# Side chains at the interface of a minibinder and an LmbE-like protein

The starting design was a 64-residue minibinder with three helices, modelled against an LmbE-like protein from Euzebya. All structures and binding outcomes described here were predicted by computation, and none comes from an experiment.

Target sequence: MTGWSHRRDTAPTWDPPEGPIVVIAPHPDDEVLGAGGLLCRAPARVTVLAVTDGGNAYPGHVEPDVLAGRRRDEQRAALIELGVDPDRVHRLGITDGTVPAHEEEVTAAILALAPDGATVVAPWLHDHHSDHEACGRAAVRAVDRRPDLALRCWLFWAYHHTPVERLAPSGLVALELDDDTRRRKALAIDAHASQLTGPPGVAPILDRHLLGPALTSRECYVTT

Starting binder: MSFYEEFSKIFLKTYRKLKPSKKSAFREAAFEIVIEARRKGVKLSAEEYKKLLDAFEKVARESQ

The predicted pose of the binder on its target:
Amino acid sequence: MTGWSHRRDTAPTWDPPEGPIVVIAPHPDDEVLGAGGLLCRAPARVTVLAVTDGGNAYPGHVEPDVLAGRRRDEQRAALIELGVDPDRVHRLGITDGTVPAHEEEVTAAILALAPDGATVVAPWLHDHHSDHEACGRAAVRAVDRRPDLALRCWLFWAYHHTPVERLAPSGLVALELDDDTRRRKALAIDAHASQLTGPPGVAPILDRHLLGPALTSRECYVTT
Amino acid sequence: MSFYEEFSKIFLKTYRKLKPSKKSAFREAAFEIVIEARRKGVKLSAEEYKKLLDAFEKVARESQ
């Protein structure tokens, strides 16, 4: 067996705390893919840190500034679907693909935005993509400096690329999604049209087989 | 150091524009300083940003 399916199915249930949520989105769509169920469950408490605008997803095929503009609009539409106020998105404007060179800036942005007692919701340190892993490291650094903050790490690329053994010694917990939440998460994913259909002759970033783990009833988080 | 003084002045100017009676105004003004530091090419460590945030907290309280 793959191990990820078994670990997700057996992970203990997690009930999110009542406090503020700061979700870290390396690119527009990541916060929905990794944490869309959580966002839908507590939308009034959500702040989104948009680290990049995702402009380099189709290099040589779509101009970065054009794609970034389209992806900002798609992210806004997706968050509205989840009930999150799009005015609660704060854009850092780091160039897509360069987040490892700006980790201190991401850490600083988290420290600036996170209210007392917030849960920081960030990519897992081993989510494969270098921008995701950099955001995860930045979140760890911010939480280390603010003992009032909690950390939960979502996964996406890891389900396809990272051996489940990398989870140890960390734990996994699952947020259970009801049918309505799953449906709204799926609609929010669909709002990211530029990532689901590539330019002519170019494969989309989010091929259909990649979405399975994000669409299940168990939205999982790595614990520290 | 002069960048602490400079950023505190920028923070306070931004904070006042955001109507400080709103709970989010502090965090929004502090976030704008992260943007401003990058625009000016100033590389600050997370520790330096934390010190700035502490200074901003004091200035925000005194402006009320």
């Amino acid at each position: 067996m793959t191990g990820w399916s078994h670990r997700r199915d057996t992970a203990p249930t997690w009930d999110p705390p009542e406090g503020p949520i700061v979700v870290i989105a390396p690119h527009p769509d990541d916060e929905v893919l990794g944490a869309g169920g959580l966002l839908c469950r507590a939308p009034a408490r959500v702040t989104v840190l948009a680290v990049t605008d995702g402009g380099n997803a189709y290099p040589g095929h779509v101009e970065p500034d054009v794609l970034a503009g389209r992806r900002r609009d798609e992210q806004r539409a997706a968050l509205i679907e989840l009930g999150v106020d799009p005015d609660r998105v704060h854009r850092l404007g780091i160039t897509d693909g360069t987040v490892p060179a700006h980790e201190e800036e991401v850490t600083a942005a988290i420290l600036a935005l996170a209210p007392d007692g917030a849960t920081v919701v960030a990519p897992w340190l081993h989510d494969h993509h270098s921008d995701h892993e950099a955001c995860g490291r930045a979140a760890v650094r911010a939480v280390d400096r603010r003992p009032d903050l909690a950390l939960r790490c979502w996964l996406f690329w890891a389900y396809h690329h990272t051996p489940v053994e990398r989870l140890a010694p960390s734990g996994l917990v699952a947020l259970e999604l009801d049918d309505d939440t799953r449906r709204r998460k799926a609609l929010a994913i669909d709002a990211h049209a530029s990532q689901l259909t590539g330019p002519p002759g170019v494969a989309p970033i989010l091929d259909r087989h990649l979405l399975g783990p994000a669409l299940t009833s168990r939205e999982c988080y790595v614990t520290t | 150091m002069s960048f602490y003084e400079e950023f505190s002045k920028i923070f306070l100017k931004t904070y006042r524009k955001l109507k400080p009676s709103k709970k989010s105004a502090f965090r929004e003004a502090a976030f704008e300083i992260v943007i401003e530091a990058r625009r000016k090419g100033v590389k600050l460590s997370a520790e330096e940003y934390k010190k700035l945030l502490d200074a901003f907290e004091k200035v925000a309280r005194e402006s009320q």

Binder helix 2 lay across the target helix bearing Glu105, Ala108, Ala109, Ala112 and Leu113, and reached the neighbouring strand at His90. Helix 3 met the same target helix from Glu104 to Ala112. Each round was compared with the baseline, the best design up to that point. Below, residues are the binder's unless assigned to the target.

## Helices 2 and 3 against the target helix

Round 1 made Ala30Pro + Leu53Ala. Both original residues rested on target Ala112, and Leu53 also on target Leu111. Computed binding fell steeply, leaving no reliable placement for the binder. Proline may have distorted helix 2, while alanine offered less hydrophobic surface than leucine.

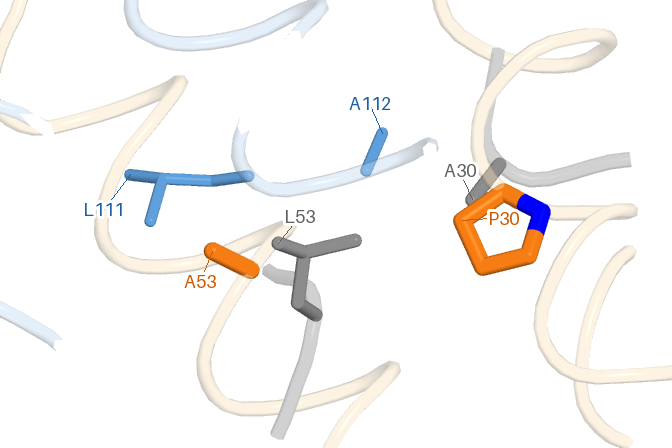
Ala30Pro + Leu53Ala near target Leu111 and Ala112, with old side chains gray, new ones orange and target residues blue. Only one of the repeated predictions is pictured each time, with dashes for its possible hydrogen bonds; the text goes by what most predictions agree on, which may be fewer bonds.

Round 2 combined Ser2Asp + Glu28Val + Val34Phe + Ile35Lys. Ser2 had no stable partner, Glu28 touched target His90, Val34 target Ala108 and Ala109, and Ile35 target Leu92. Computed binding dropped sharply, and the complex became uncertain. Phenylalanine may have been too bulky against the two alanines, and lysine poorly suited to a leucine neighbour.

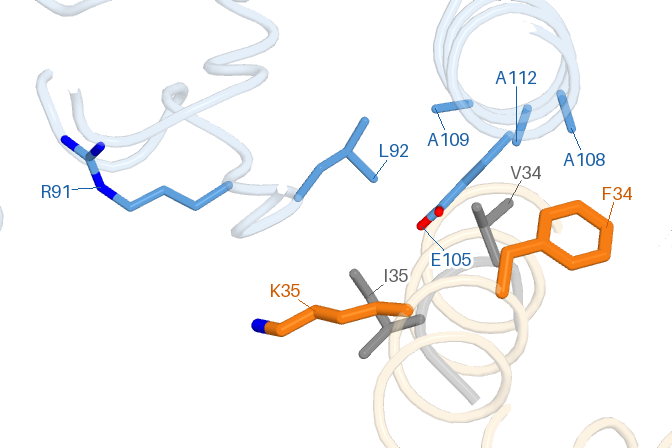
Val34Phe and Ile35Lys beside target Leu92, Ala108 and Ala109.

In round 3 the changes were Arg27Gln + Arg38Glu + Ala46Asn + Glu47Arg. Arg27 lay against target Leu113 and Ala114, and Arg38 bonded to target Glu105 and the Leu92 backbone. Ala46 made a backbone hydrogen bond to target Glu104, while Glu47 grazed target Arg145. Computed binding went far down, without a trustworthy pose. Replacing a salt bridge with two facing carboxylates was one plausible cause.

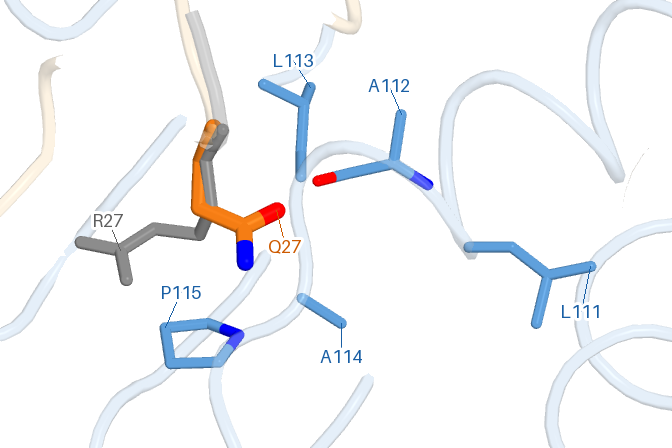
Arg27Gln, overlaid on the baseline pose, near target Leu113 and Ala114.

## Position 31 and its neighbours

Round 4 tested Arg27Val + Phe31Gln + Ala46Ser + Leu53Glu. Alongside the other three contact residues, already described, this replaced a ring spanning target Leu49, His90, Arg91, Leu92, Ala109 and Leu113. The result was a large fall in computed binding and no dependable pose. Polar groups at 31 and 53 probably suited their largely hydrophobic surroundings poorly.

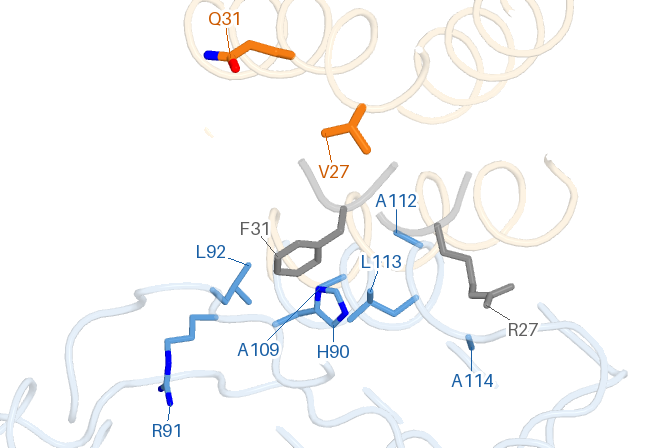
Phe31Gln and Arg27Val, overlaid on the baseline pose, near target His90, Leu92 and Leu113.

Round 5 paired Lys23Arg + Phe31Leu, changing a lysine with no steady contact and that same broadly packed ring. Computed binding rose greatly, and both changes entered the baseline. Arg23 formed a salt bridge with target Asp116, and Leu31 touched target His90, Ala109 and Ala112. The binder shifted, giving up contacts at Ala30 and Ile35 while Ser2 hydrogen-bonded to target Glu104 and Tyr4 packed on target Glu104 and Glu105. The new charge pair and the engagement of helix 1 could explain the gain, though neither change was tested alone.

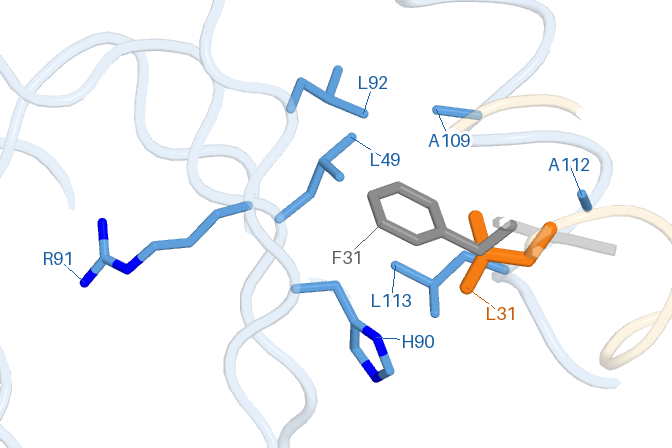
Phe31Leu among target His90, Ala109, Ala112 and Leu113.

## Helices 1 and 2 along the target surface

Round 6 introduced Tyr4Phe + Arg38Leu. Tyr4 covered target Glu104, Glu105 and Ala108, while Arg38 touched target Ile94, hydrogen-bonded to His102 and formed a salt bridge with Glu105. Computed binding held steady, so the baseline stayed. Phe4 kept the same partners, and Leu38 packed on target Leu92, Ile94 and Glu105, perhaps compensating for the lost polar bonds.

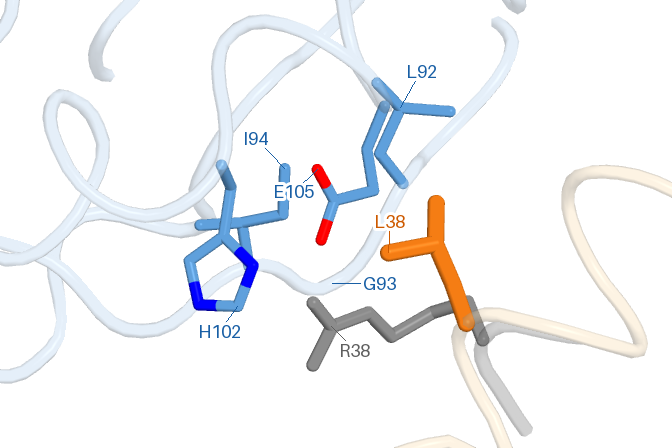
Arg38Leu beside target Leu92, Ile94, His102 and Glu105.

Tyr15Trp + Val34Arg followed in round 7. Tyr15 hydrogen-bonded to target Asp116 and leaned on target Arg146, and Val34 sat on the two target alanines. Computed binding went down heavily. In a shifted pose, Trp15 only brushed target Asp116, Arg34 paired with target Asp144, and Arg16, Arg27 and Leu31 each lost a contact. The small nonpolar patch probably could not accommodate arginine, and tryptophan lacked tyrosine's hydroxyl.

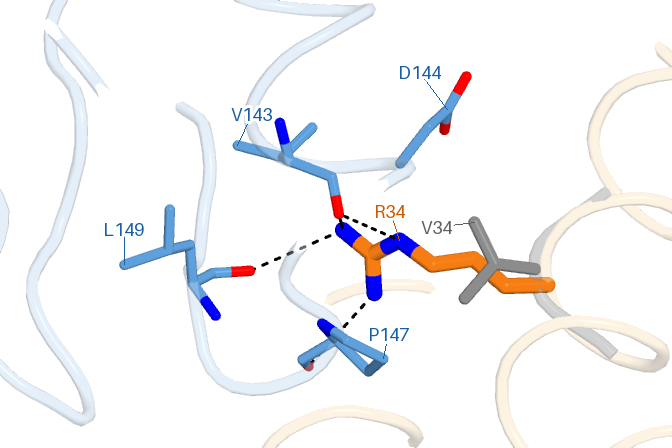
Val34Arg near target Val143, Asp144 and Pro147, with the old binder overlaid on the new pose.

Round 8 applied Arg27Val + Leu31Thr. Arg27 now rested on target Ala112 and Pro115, and Leu31 on target His90, Ala109 and Ala112. A steep decline in computed binding followed, with no clear pose. Both replacements were shorter and β-branched, which may have cost both reach and helix stability.

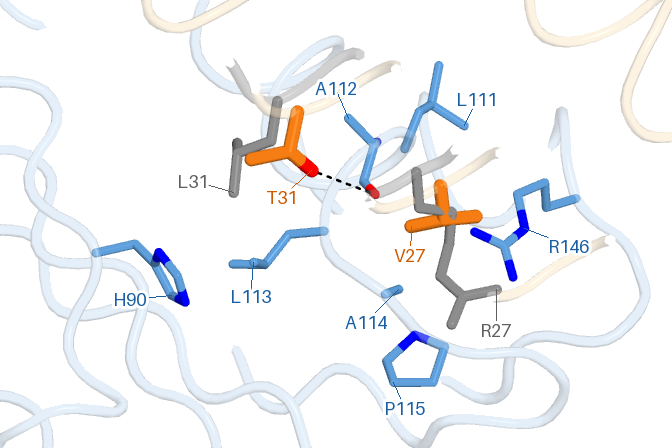
Arg27Val + Leu31Thr near target His90, Ala112 and Pro115.

Round 9 comprised Glu5Lys + Ser8Thr + Lys22Gln + Ala25Lys. Glu5 sat close to the like-charged target Glu104 but formed salt bridges with target Arg141 and Arg145. Ser8 skimmed target Ala108, Leu111 and Arg145, and the other two had no stable partners. Computed binding barely moved, and nothing was kept. Lys5 paired with target Glu104, Thr8 packed on target Leu111, and Tyr15 gained a hydrogen bond to target Arg146. The exchange of salt bridges may have roughly balanced out.

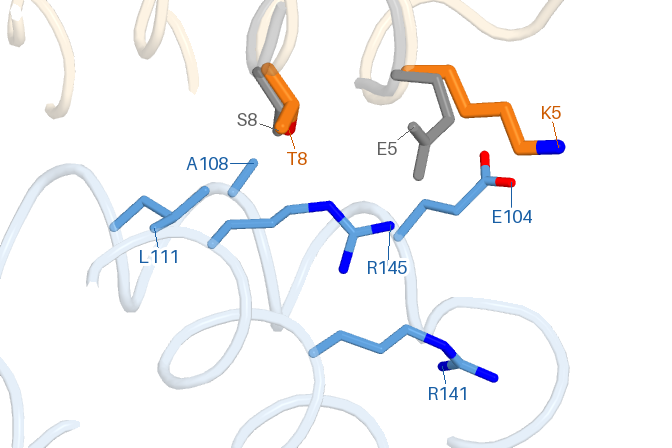
Glu5Lys and Ser8Thr near target Glu104, Leu111, Arg141 and Arg145.

In round 10, Ser8Arg + Leu31Glu replaced that lightly touching serine and the leucine packed by target His90. Computed binding sank a long way, and no pose could be trusted. Arginine may have crowded the area near target Arg145, while glutamate would have brought charge to a mostly nonpolar patch.

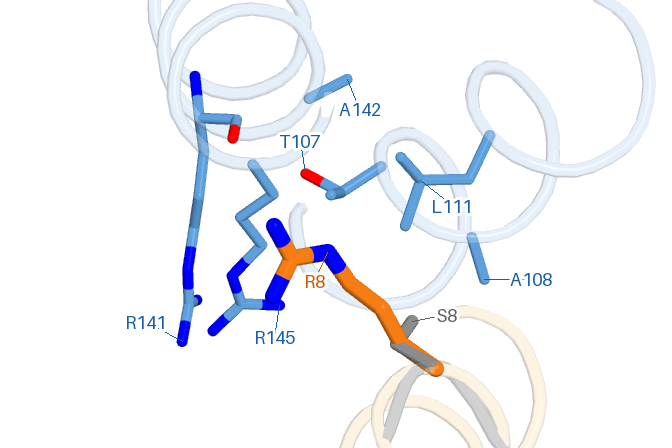
Ser8Arg, overlaid on the baseline pose, near target Leu111, Arg141 and Arg145.

## The periphery and the contact face

Round 11 made Ala25Lys + Lys43Glu + Leu44Gln + Tyr49His, at positions with no steady target contact in the baseline. Computed binding went up, and all four were carried forward. Leu31 gained contact with target Leu113, but among the new residues only Glu43 came near the target, beside the like-charged Glu105. These contacts do not readily explain the gain.

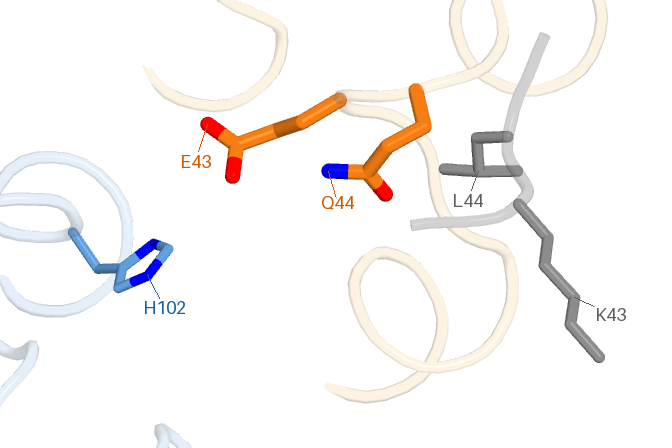
Lys43Glu and Leu44Gln near target His102, with the old binder overlaid on the new pose.

Round 12 tried Arg27Val + Ala30Ile + Leu31Met + Arg38Lys. Both arginines had the partners described in rounds 6 and 8, Ala30 grazed target Ala112, and Leu31 touched target His90, Ala112 and Leu113. Computed binding fell markedly, and the placement became uncertain. Since methionine preserved hydrophobicity and lysine preserved charge, side-chain shape or the loss of Arg27 may have mattered.

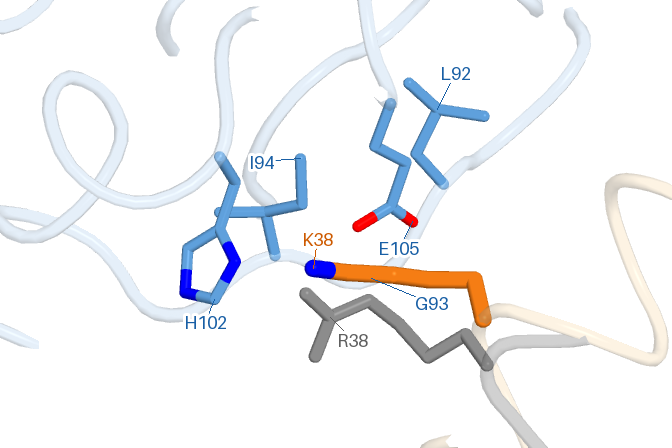
Arg38Lys, overlaid on the baseline pose, near target Ile94, His102 and Glu105.

Round 13 brought Glu5Ala + Phe11His + Arg23Ile + Glu43Phe. The glutamates lay near target Glu104 and Glu105 respectively, Phe11 covered target Leu111 and Ala112, and Arg23 paired with target Asp116. Down went computed binding, by a wide margin. His11 kept its neighbours, Ala5 and Phe43 made only glancing contact, and Ile23 had no steady partner. Tyr15 gained a hydrogen bond, but it and Arg38 lost packing. The broken salt bridge and the more polar ring at 11 were likely contributors.

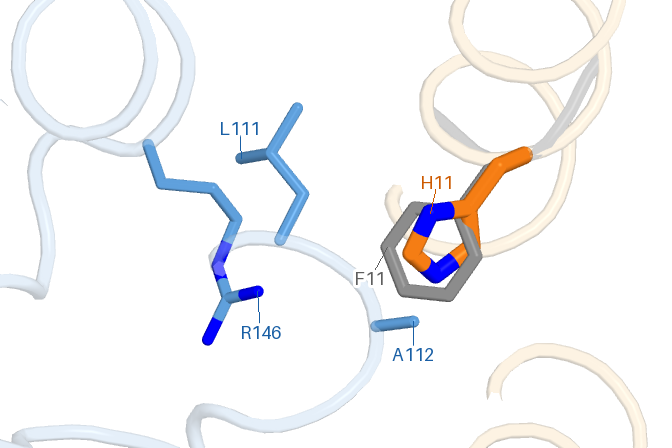
Phe11His against target Leu111 and Ala112.

## The patch around target His90

Round 14 joined Leu31Phe + Val59Leu. Leu31 touched target His90, Ala112 and Leu113, whereas Val59 had no stable contact. Computed binding was essentially unchanged, and the baseline stood. Phe31 additionally reached target Leu49 and Ala109, suggesting that the patch accepted either side chain.

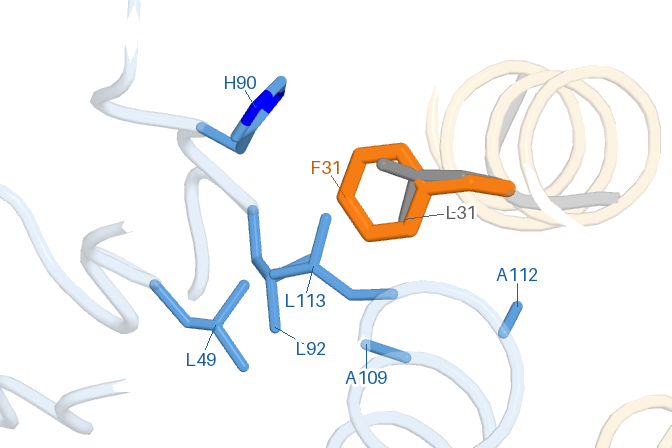
Leu31Phe among target Leu49, His90, Ala109 and Leu113.

Round 15 used Ser2Asp + Tyr4Phe + Arg16Glu + Leu31Phe. Ser2 hydrogen-bonded to target Glu104 and Arg16 to the backbone of target Arg145, while Tyr4 and Leu31 packed as before. Computed binding stayed level, and the variant was set aside. Both hydrogen bonds disappeared, as did Arg38's packing on target Glu105, while Phe4 kept its contacts and Phe31 spread further. Those bonds therefore seemed dispensable in this combination.

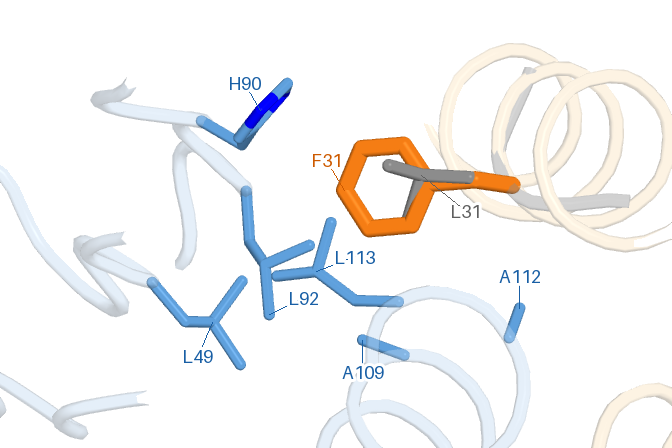
Leu31Phe near target His90, Ala112 and Leu113.

In round 16, Leu31Phe + Ile35Val changed the same leucine and an isoleucine that scarcely touched target Arg91 and Leu92. Computed binding again showed no real change, so neither was adopted. Phe31 now also reached target Leu92, and Val35 only grazed target Arg91. These repeated ties hinted that round 5 owed more to Arg23 than to Leu31.

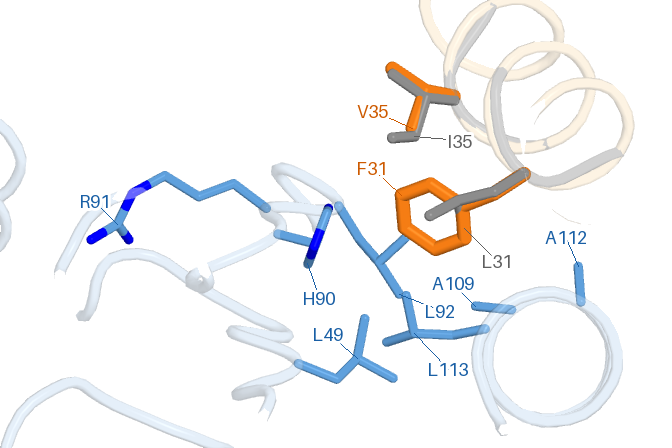
Leu31Phe + Ile35Val beside target His90, Arg91 and Leu92.

## The length of helix 2

Round 17 combined Ser2Arg + Arg27Met + Ala30Trp + Arg38Phe. Ser2 bonded to target Glu104, Arg27 and Ala30 bordered target Ala112, and Arg38 engaged target Ile94, His102 and Glu105. Computed binding dropped severely, with no credible pose. Tryptophan may have been too large at 30, although any of the four could have contributed.

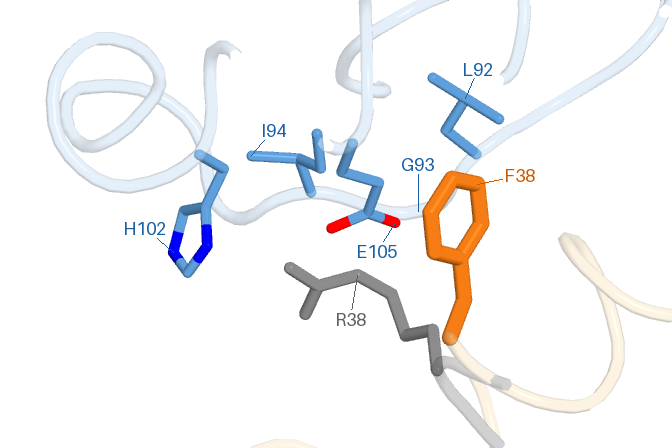
Arg38Phe, overlaid on the baseline pose, near target Ile94, His102 and Glu105.

## The interface as a whole

The best design came from round 11 and carried Lys23Arg + Ala25Lys + Phe31Leu + Lys43Glu + Leu44Gln + Tyr49His. Its computed binding was far above the start's, with a confidently predicted interface formed mainly by helices 1 and 2.

Final binder: MSFYEEFSKIFLKTYRKLKPSKRSKFREAALEIVIEARRKGVEQSAEEHKKLLDAFEKVARESQ

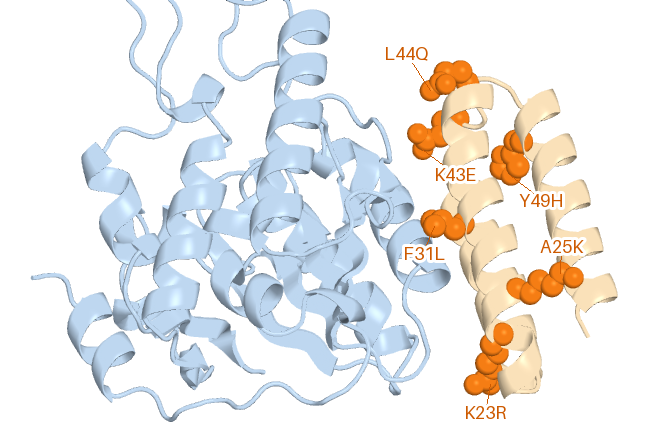
The final complex, with the target pale blue, the binder pale orange and side chains that differ from the start as orange spheres.

The predictions favored hydrophobic cover of the target helix from Ala108 to Leu113: tyrosine or phenylalanine at binder position 4, Phe7, Phe11, Leu12, leucine or phenylalanine at 31, and a compact Val34. Around this core they favored Arg23 and Tyr15 facing target Asp116, and Arg27 lying along target Ala112 and Pro115. Position 38 accepted either arginine, bonding to target His102 and Glu105, or leucine, packing nearby. Positions 2, 5 and 16 appeared more forgiving.

Because changes always came in groups, the cautions remain inferences. The predictions disfavored variants that replaced Arg27, removed the charge at 23, put polar residues or methionine at 31, introduced proline or bulk at 30, or placed large side chains at 8 or 34.